Shaping a minibinder for a PIN domain protein

The site on this PIN domain-containing protein from the TACK group mixes oily and charged chemistry. Its helices present hydrophobic side chains among acidic, basic and other polar groups. A binder has to cover the former while giving the latter partners to replace the water they lose.

The target sequence is: MSLILIDTNVFLELLLGRKRAEECERLLDLVSKGEIEAVVTHFSVHALEAILKDSEALILLLRNIQYSSGLYVYSTDLTEEEAIAIVSQKMGRDFDDSLQYYVAKKLGAECIVSFDKHFDGLDIPRVEPKHILERTRKR

The starting minibinder, 63 residues long, is: MRRESRDEVIEEYARTFRSRGLVRAVREVLGLRATRNPDGTFTFEFPDGVSIWSLLRLYRALR

All structures and effects described here come from a structural model, so they are plausible predictions that no measurement has verified. Each variant is made from the best design so far, the working design, and its mutations are dropped unless it takes over that role. Target residues are always labelled as such, and all others belong to the binder.

The first variant combines E4V, S51N and I52V. E4 forms a salt bridge with target R63, S51 hydrogen-bonds to target D29, and I52, in helix 3, rests against target S32, N64 and Y67. The combination is expected to enhance affinity greatly and becomes the working design. V4 lies against target R63, Q66 and Y67, bonding backbone to backbone with target Q66. N51 reaches the backbone of target E25, while V52 keeps target N64 and Y67. A better-seated N-terminal loop may explain the gain, though no single mutation can be credited.

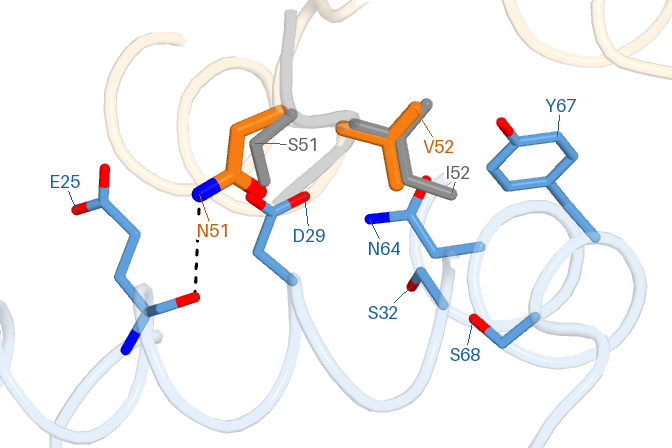
I52V and S51N near target E25, D29, N64 and Y67, with old side chains gray, new ones orange and target residues blue. Dashes in these pictures mark polar contacts in a single prediction; the text follows the consensus of the predictions, so the two can differ.

Next come M1Q and R60M. M1 touches target V73, while R60 in helix 3 bonds to the backbone of target L15 and pairs with target D54. Affinity is expected to be enhanced, and both mutations are kept. Q1 adds a hydrogen bond to the backbone of target V73, and M60 stays against target L15 without the polar links. The arginine's salt bridge appears dispensable.

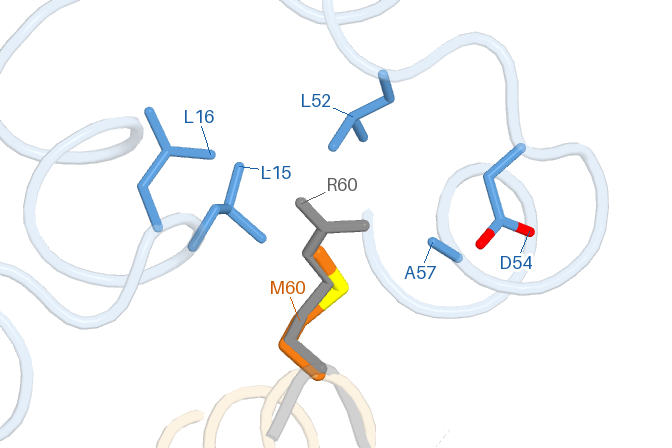
R60M beside target L15, L52 and D54.

E12D shortens a helix 1 side chain that lies across target I59, L60 and R63, and N51M changes a loop residue touching target D29. This pair is expected to reduce affinity. M51 retains its neighbor, while D12 preserves the salt bridge to target R63 but loses the packing. Glutamate's length may therefore matter alongside its charge.

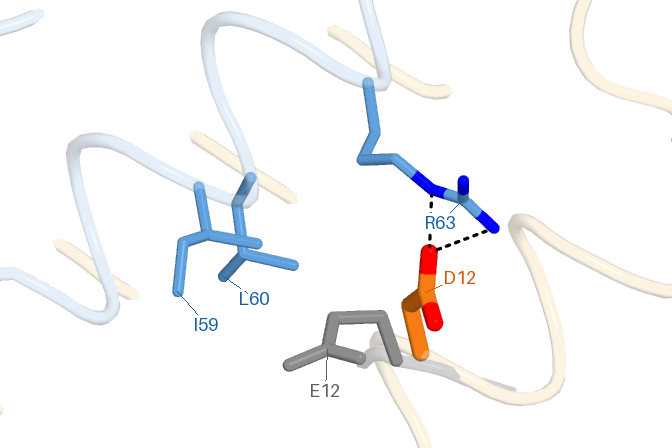
E12D with target I59, L60 and R63.

N51Y and L56F put aromatic rings where N51 meets target D29 and where L56, in helix 3, nestles among target L15, L60 and L61. A large reduction in affinity is expected. The model cannot place this binder reliably, so crowding is only a guess at the cause.

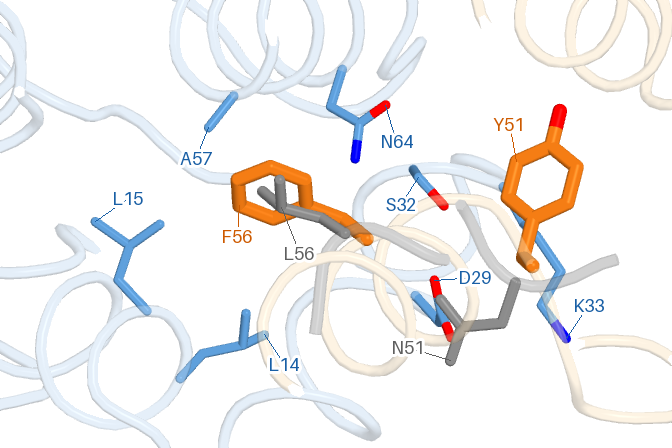
L56F and N51Y with target L14, L15, D29 and K33.

In the variant with L32V, S54G and A61K, only S54 starts with a steady partner, a hydrogen bond from helix 3 to target E25. The trio is expected to enhance affinity and joins the working design. G54 hardly meets target E25, which now bonds to N51. W53 gains contact with target I65 and moves a hydrogen bond from target S32 to target S68. Removing the serine side chain may let these neighbors settle, although the other two mutations could contribute indirectly.

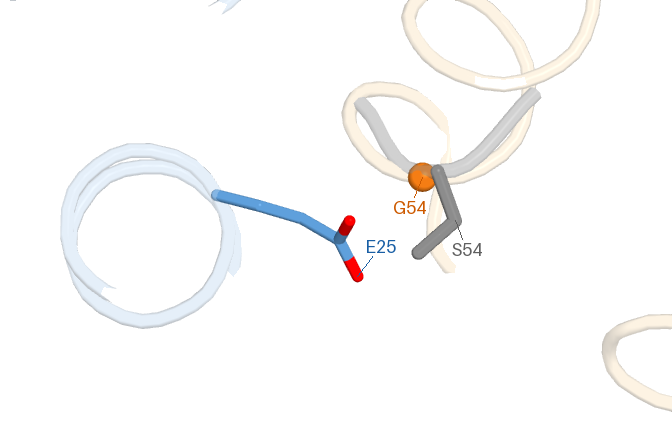
S54G beside target E25.

V50D and L56F alter a loop valine that grazes target D29, K33 and Y67, and the leucine facing target L15, L60 and L61. They are expected to reduce affinity sharply. F56 adds contact with target L14, but hydrogen bonds from G49, W53 and Y59 to the target disappear. The ring may displace its neighbors, or the new acid may be unwelcome near target D29.

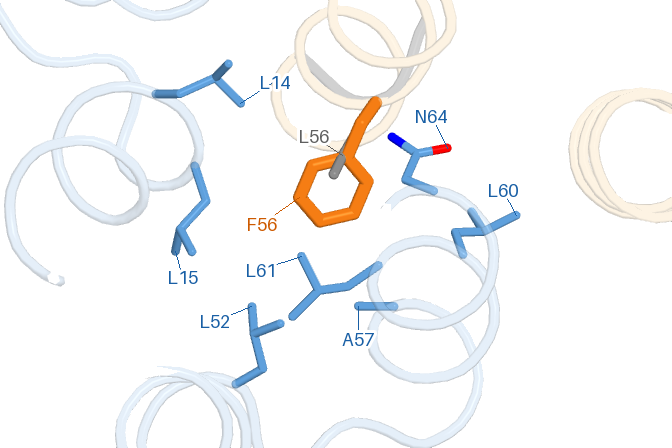
L56F among target L14, L15, L60 and L61.

E12A, T16A and R20E all fall in helix 1. E12 spans target I59, L60 and R63, T16 touches target E56, and R20 pairs with target D54 and E56. The expected result is greatly reduced affinity. A16 adds contact with target L60, but A12 only touches target R63, and E20 has no lasting partner. Lost charge pairing is a likely cause.

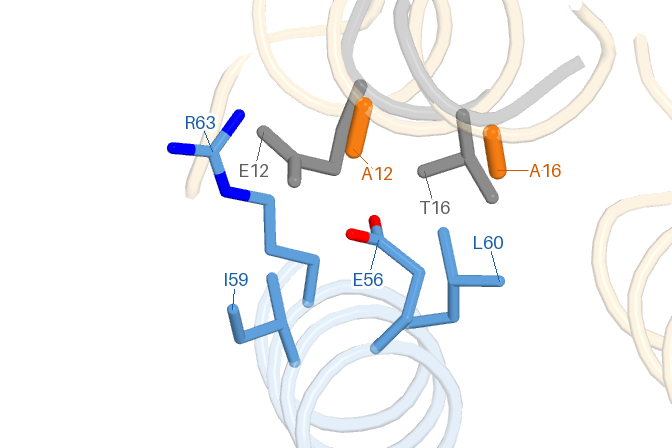
E12A and T16A facing target E56, I59, L60 and R63.

Another variant carries Q1R, Y13F and R57M. Q1 contacts target Y72 and V73, Y13 in helix 1 hydrogen-bonds to target N64, and R57 in helix 3 pairs with target E25. Together the mutations are expected to reduce affinity substantially. R1 finds other backbone partners on the target, F13 loses target N64, and M57 keeps much of its packing without the salt bridge. Hydrogen bonds from R3, V4 and E8 also vanish, so the cost may be spread widely.

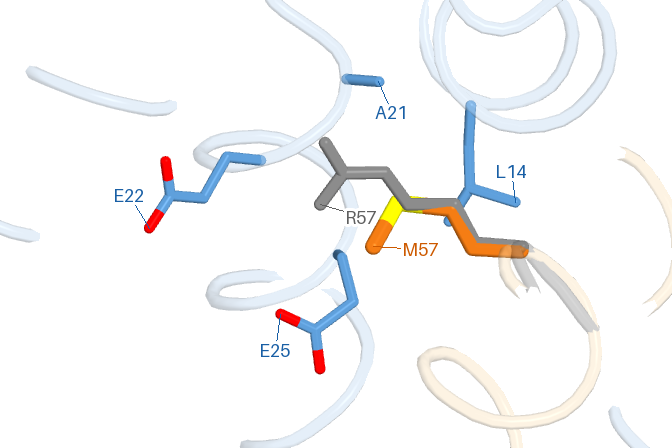
R57M with target L14, A21, E22 and E25.

E12A and T16A then appear with R20 intact, trimming the side chains that meet target R63 and E56. Again, affinity is expected to be much reduced. A12 loses its salt bridge and its reach to target I59 and L60, and R20 lets go of target E56. The earlier charge reversal is evidently not needed for a large loss.

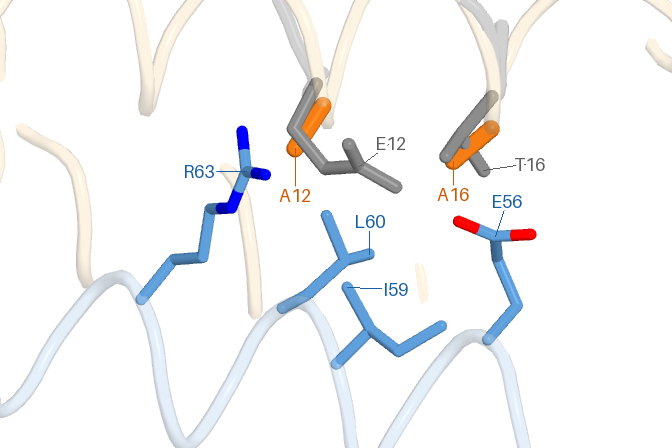
E12A and T16A near target E56, L60 and R63.

Pairing E12A with L58V changes the same partner of target R63, plus a helix 3 leucine with no regular target contact. This too is expected to reduce affinity greatly. A12 merely touches target R63, and V58 stays off the interface. E12A is never tested alone, but its recurrence points to the glutamate as important.

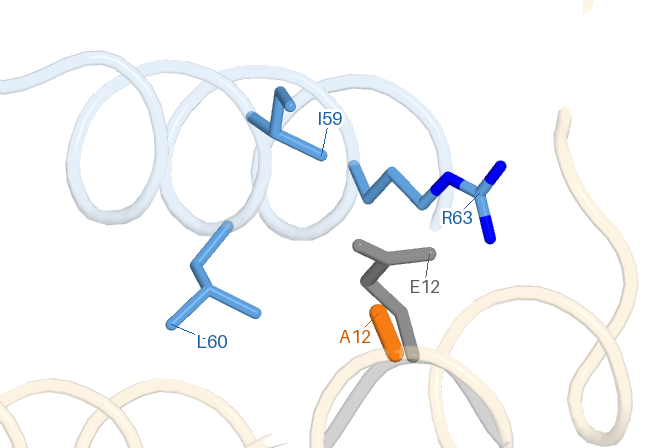
E12A beside target I59, L60 and R63.

R2P and R63K sit at opposite ends of the binder, where R2 skims target Q66 and the binder's own R63 pairs with target D54. Predicted affinity is essentially unchanged, so the working design stays. K63 keeps the salt bridge and P2 remains peripheral, suggesting that either positive side chain serves at the C-terminus.

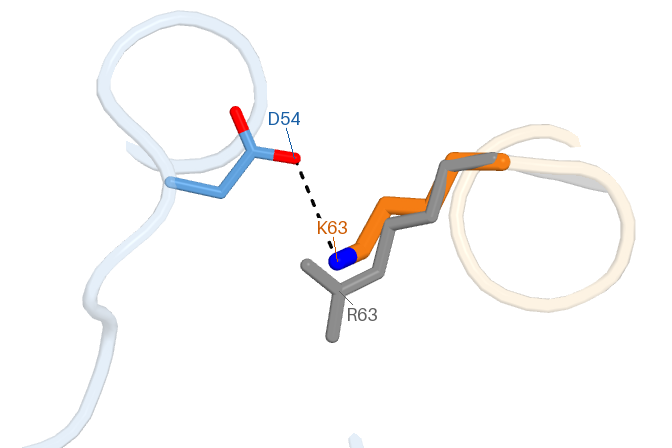
The binder's R63K next to target D54.

R6W and T16K replace helix 1 residues that brush target Y67 and touch target E56, respectively. The variant is expected to reduce affinity steeply. W6 rests on target Y67 and K16 pairs with target E56, but R20 and Y59 lose their bonds to that acid. The lysine may simply compete with better-placed partners.

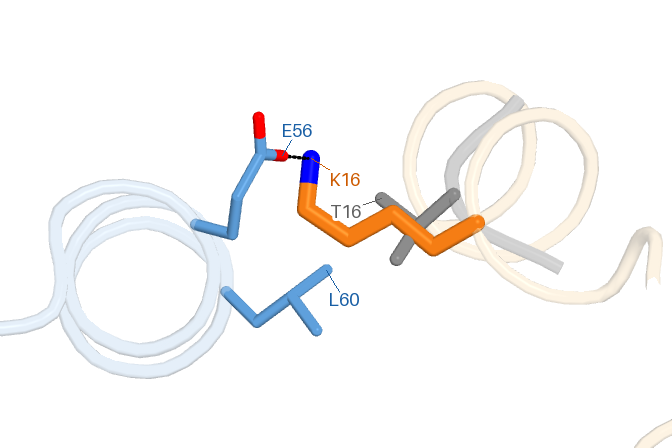
T16K with target E56 and L60.

E12R, Y13L and R20N change the helix 1 partners of target R63, target N64, and target D54 and E56. Greatly reduced affinity is expected, and no dependable bound arrangement emerges. Repulsion between R12 and target R63 is plausible, as is a cost from removing the other polar links.

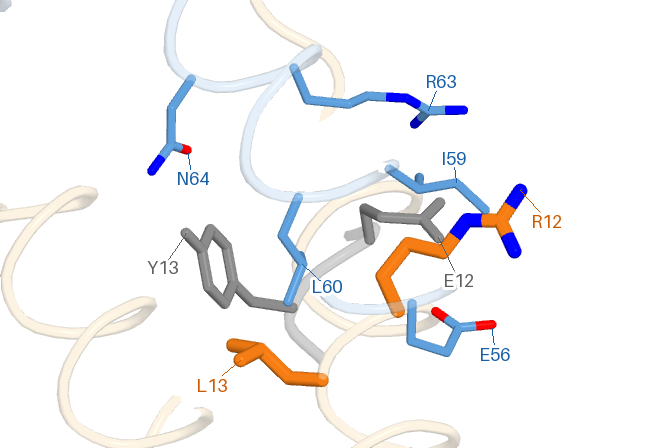
E12R and Y13L near target L60, R63 and N64.

With R2L and Y13F, the affected contacts are a glancing one with target Q66 and the tyrosine's hold on target L60 and N64. These mutations are expected to reduce affinity strongly. L2 remains marginal, while F13 keeps target L60 but has no hydroxyl for target N64. Since position 2 accepted proline earlier, the missing hydroxyl is the likelier cause.

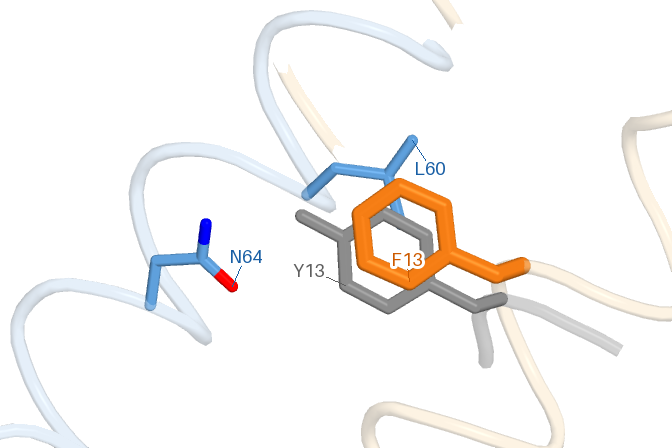
Y13F beside target L60 and N64.

Q1N, L56I and Y59R come next. Q1 meets target Y72 and V73, L56 sits among the target's leucines, and Y59 in helix 3 covers target A57 and L60 while bonding to target D54 and E56. The set is expected to reduce affinity by a wide margin. Its placement is too uncertain for contacts to explain why.

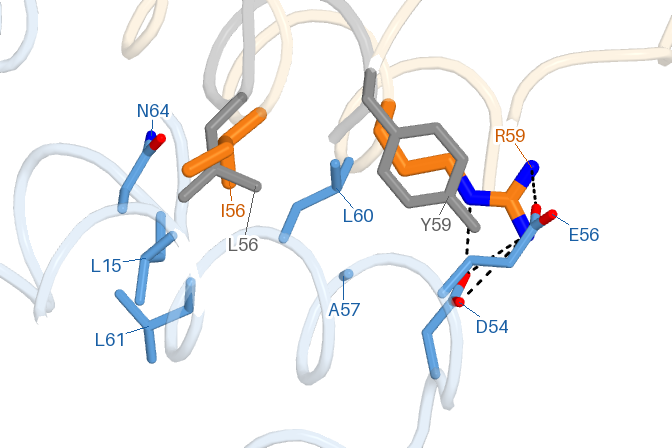
L56I and Y59R with target L15, D54, E56 and L60.

R3Q and V9T alter a loop arginine that bonds to the backbone of target S68, S69 and L71, and a helix 1 valine against target R63 and Y67. Affinity is expected to be heavily reduced. Neither new residue holds a steady contact, and Q1 and E8 lose hydrogen bonds too. The original pair probably helps pin down the whole N-terminal stretch.

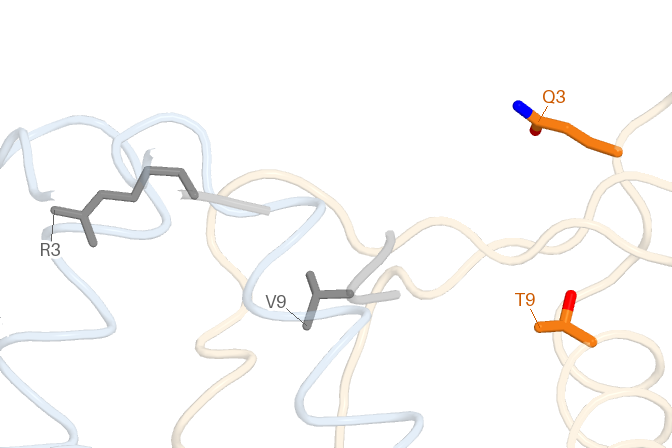
R3Q and V9T, with the old binder overlaid on the new pose.

Y13W, V50A and R63P change the tyrosine on target L60 and N64, the valine near target K33, and the arginine paired with target D54. A major reduction in affinity is expected, with no trustworthy pose. Tryptophan may fit poorly in the tyrosine's place, but the three effects cannot be separated.

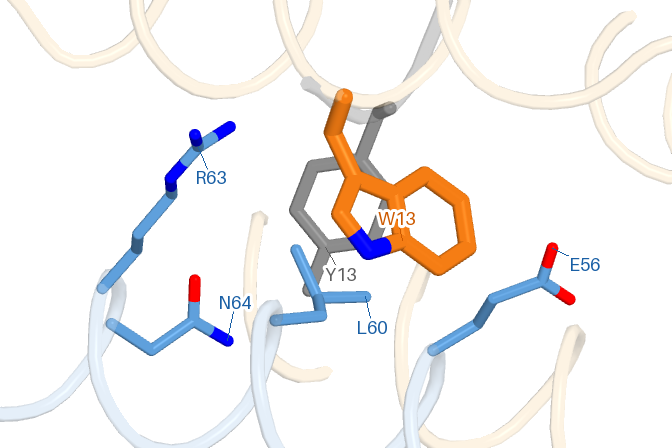
Y13W near target E56, L60, R63 and N64.

V9N, W53L and Y59N affect the valine on target R63 and Y67, the helix 3 tryptophan among target F11, L14, L28, L61 and I65, and the tyrosine bonded to target D54 and E56. They are expected to reduce affinity severely. The model finds no convincing placement, plausibly because so much hydrophobic surface is removed.

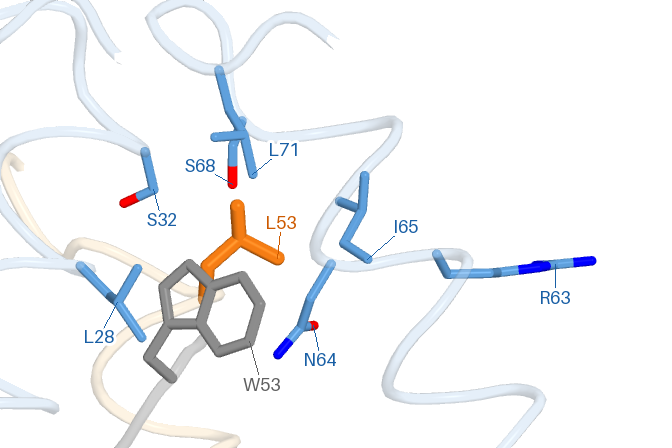
W53L overlaid on the earlier design's pose, near target L28, N64, I65 and S68.

The best design overall carries M1Q, E4V, L32V, S51N, I52V, S54G, R60M and A61K. Its interface is confidently modelled, and its mutations are expected to enhance affinity greatly over the start.

Its sequence is: QRRVSRDEVIEEYARTFRSRGLVRAVREVLGVRATRNPDGTFTFEFPDGVNVWGLLRLYMKLR

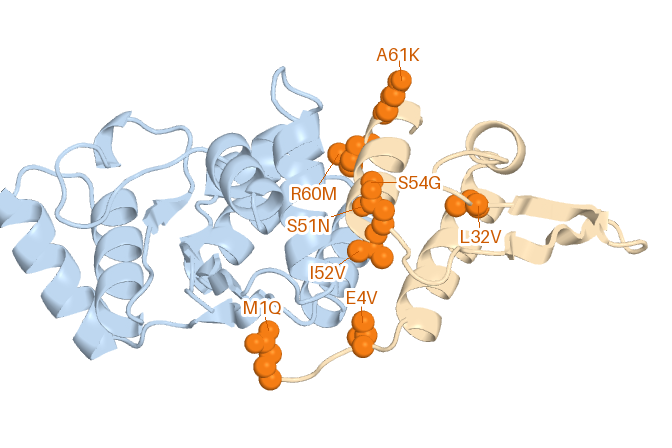
The final complex, with the target pale blue, the binder pale orange and side chains that differ from the start as orange spheres.

The predictions favor a hydrophobic center on helix 3, with tryptophan at 53 in the target's nonpolar pocket and leucine at 56 against target L15, L60 and L61, flanked by V52, a small residue at 54 and M60. Tyrosines at 13 and 59 suit the border, where their rings cover target L60 and their hydroxyls can reach target N64, D54 and E56.

Around that center, the predictions favor long side chains of complementary charge: E12 for target R63, R20 for target D54 and E56, R57 for target E25, and arginine or lysine at the C-terminus. Q1, R3 and V4 hold the target's backbone, with V9 packing nearby. Although most of the evidence comes from combined mutations, it argues against shortening E12, removing the Y13 hydroxyl, enlarging L56, or adding a contact that displaces existing ones.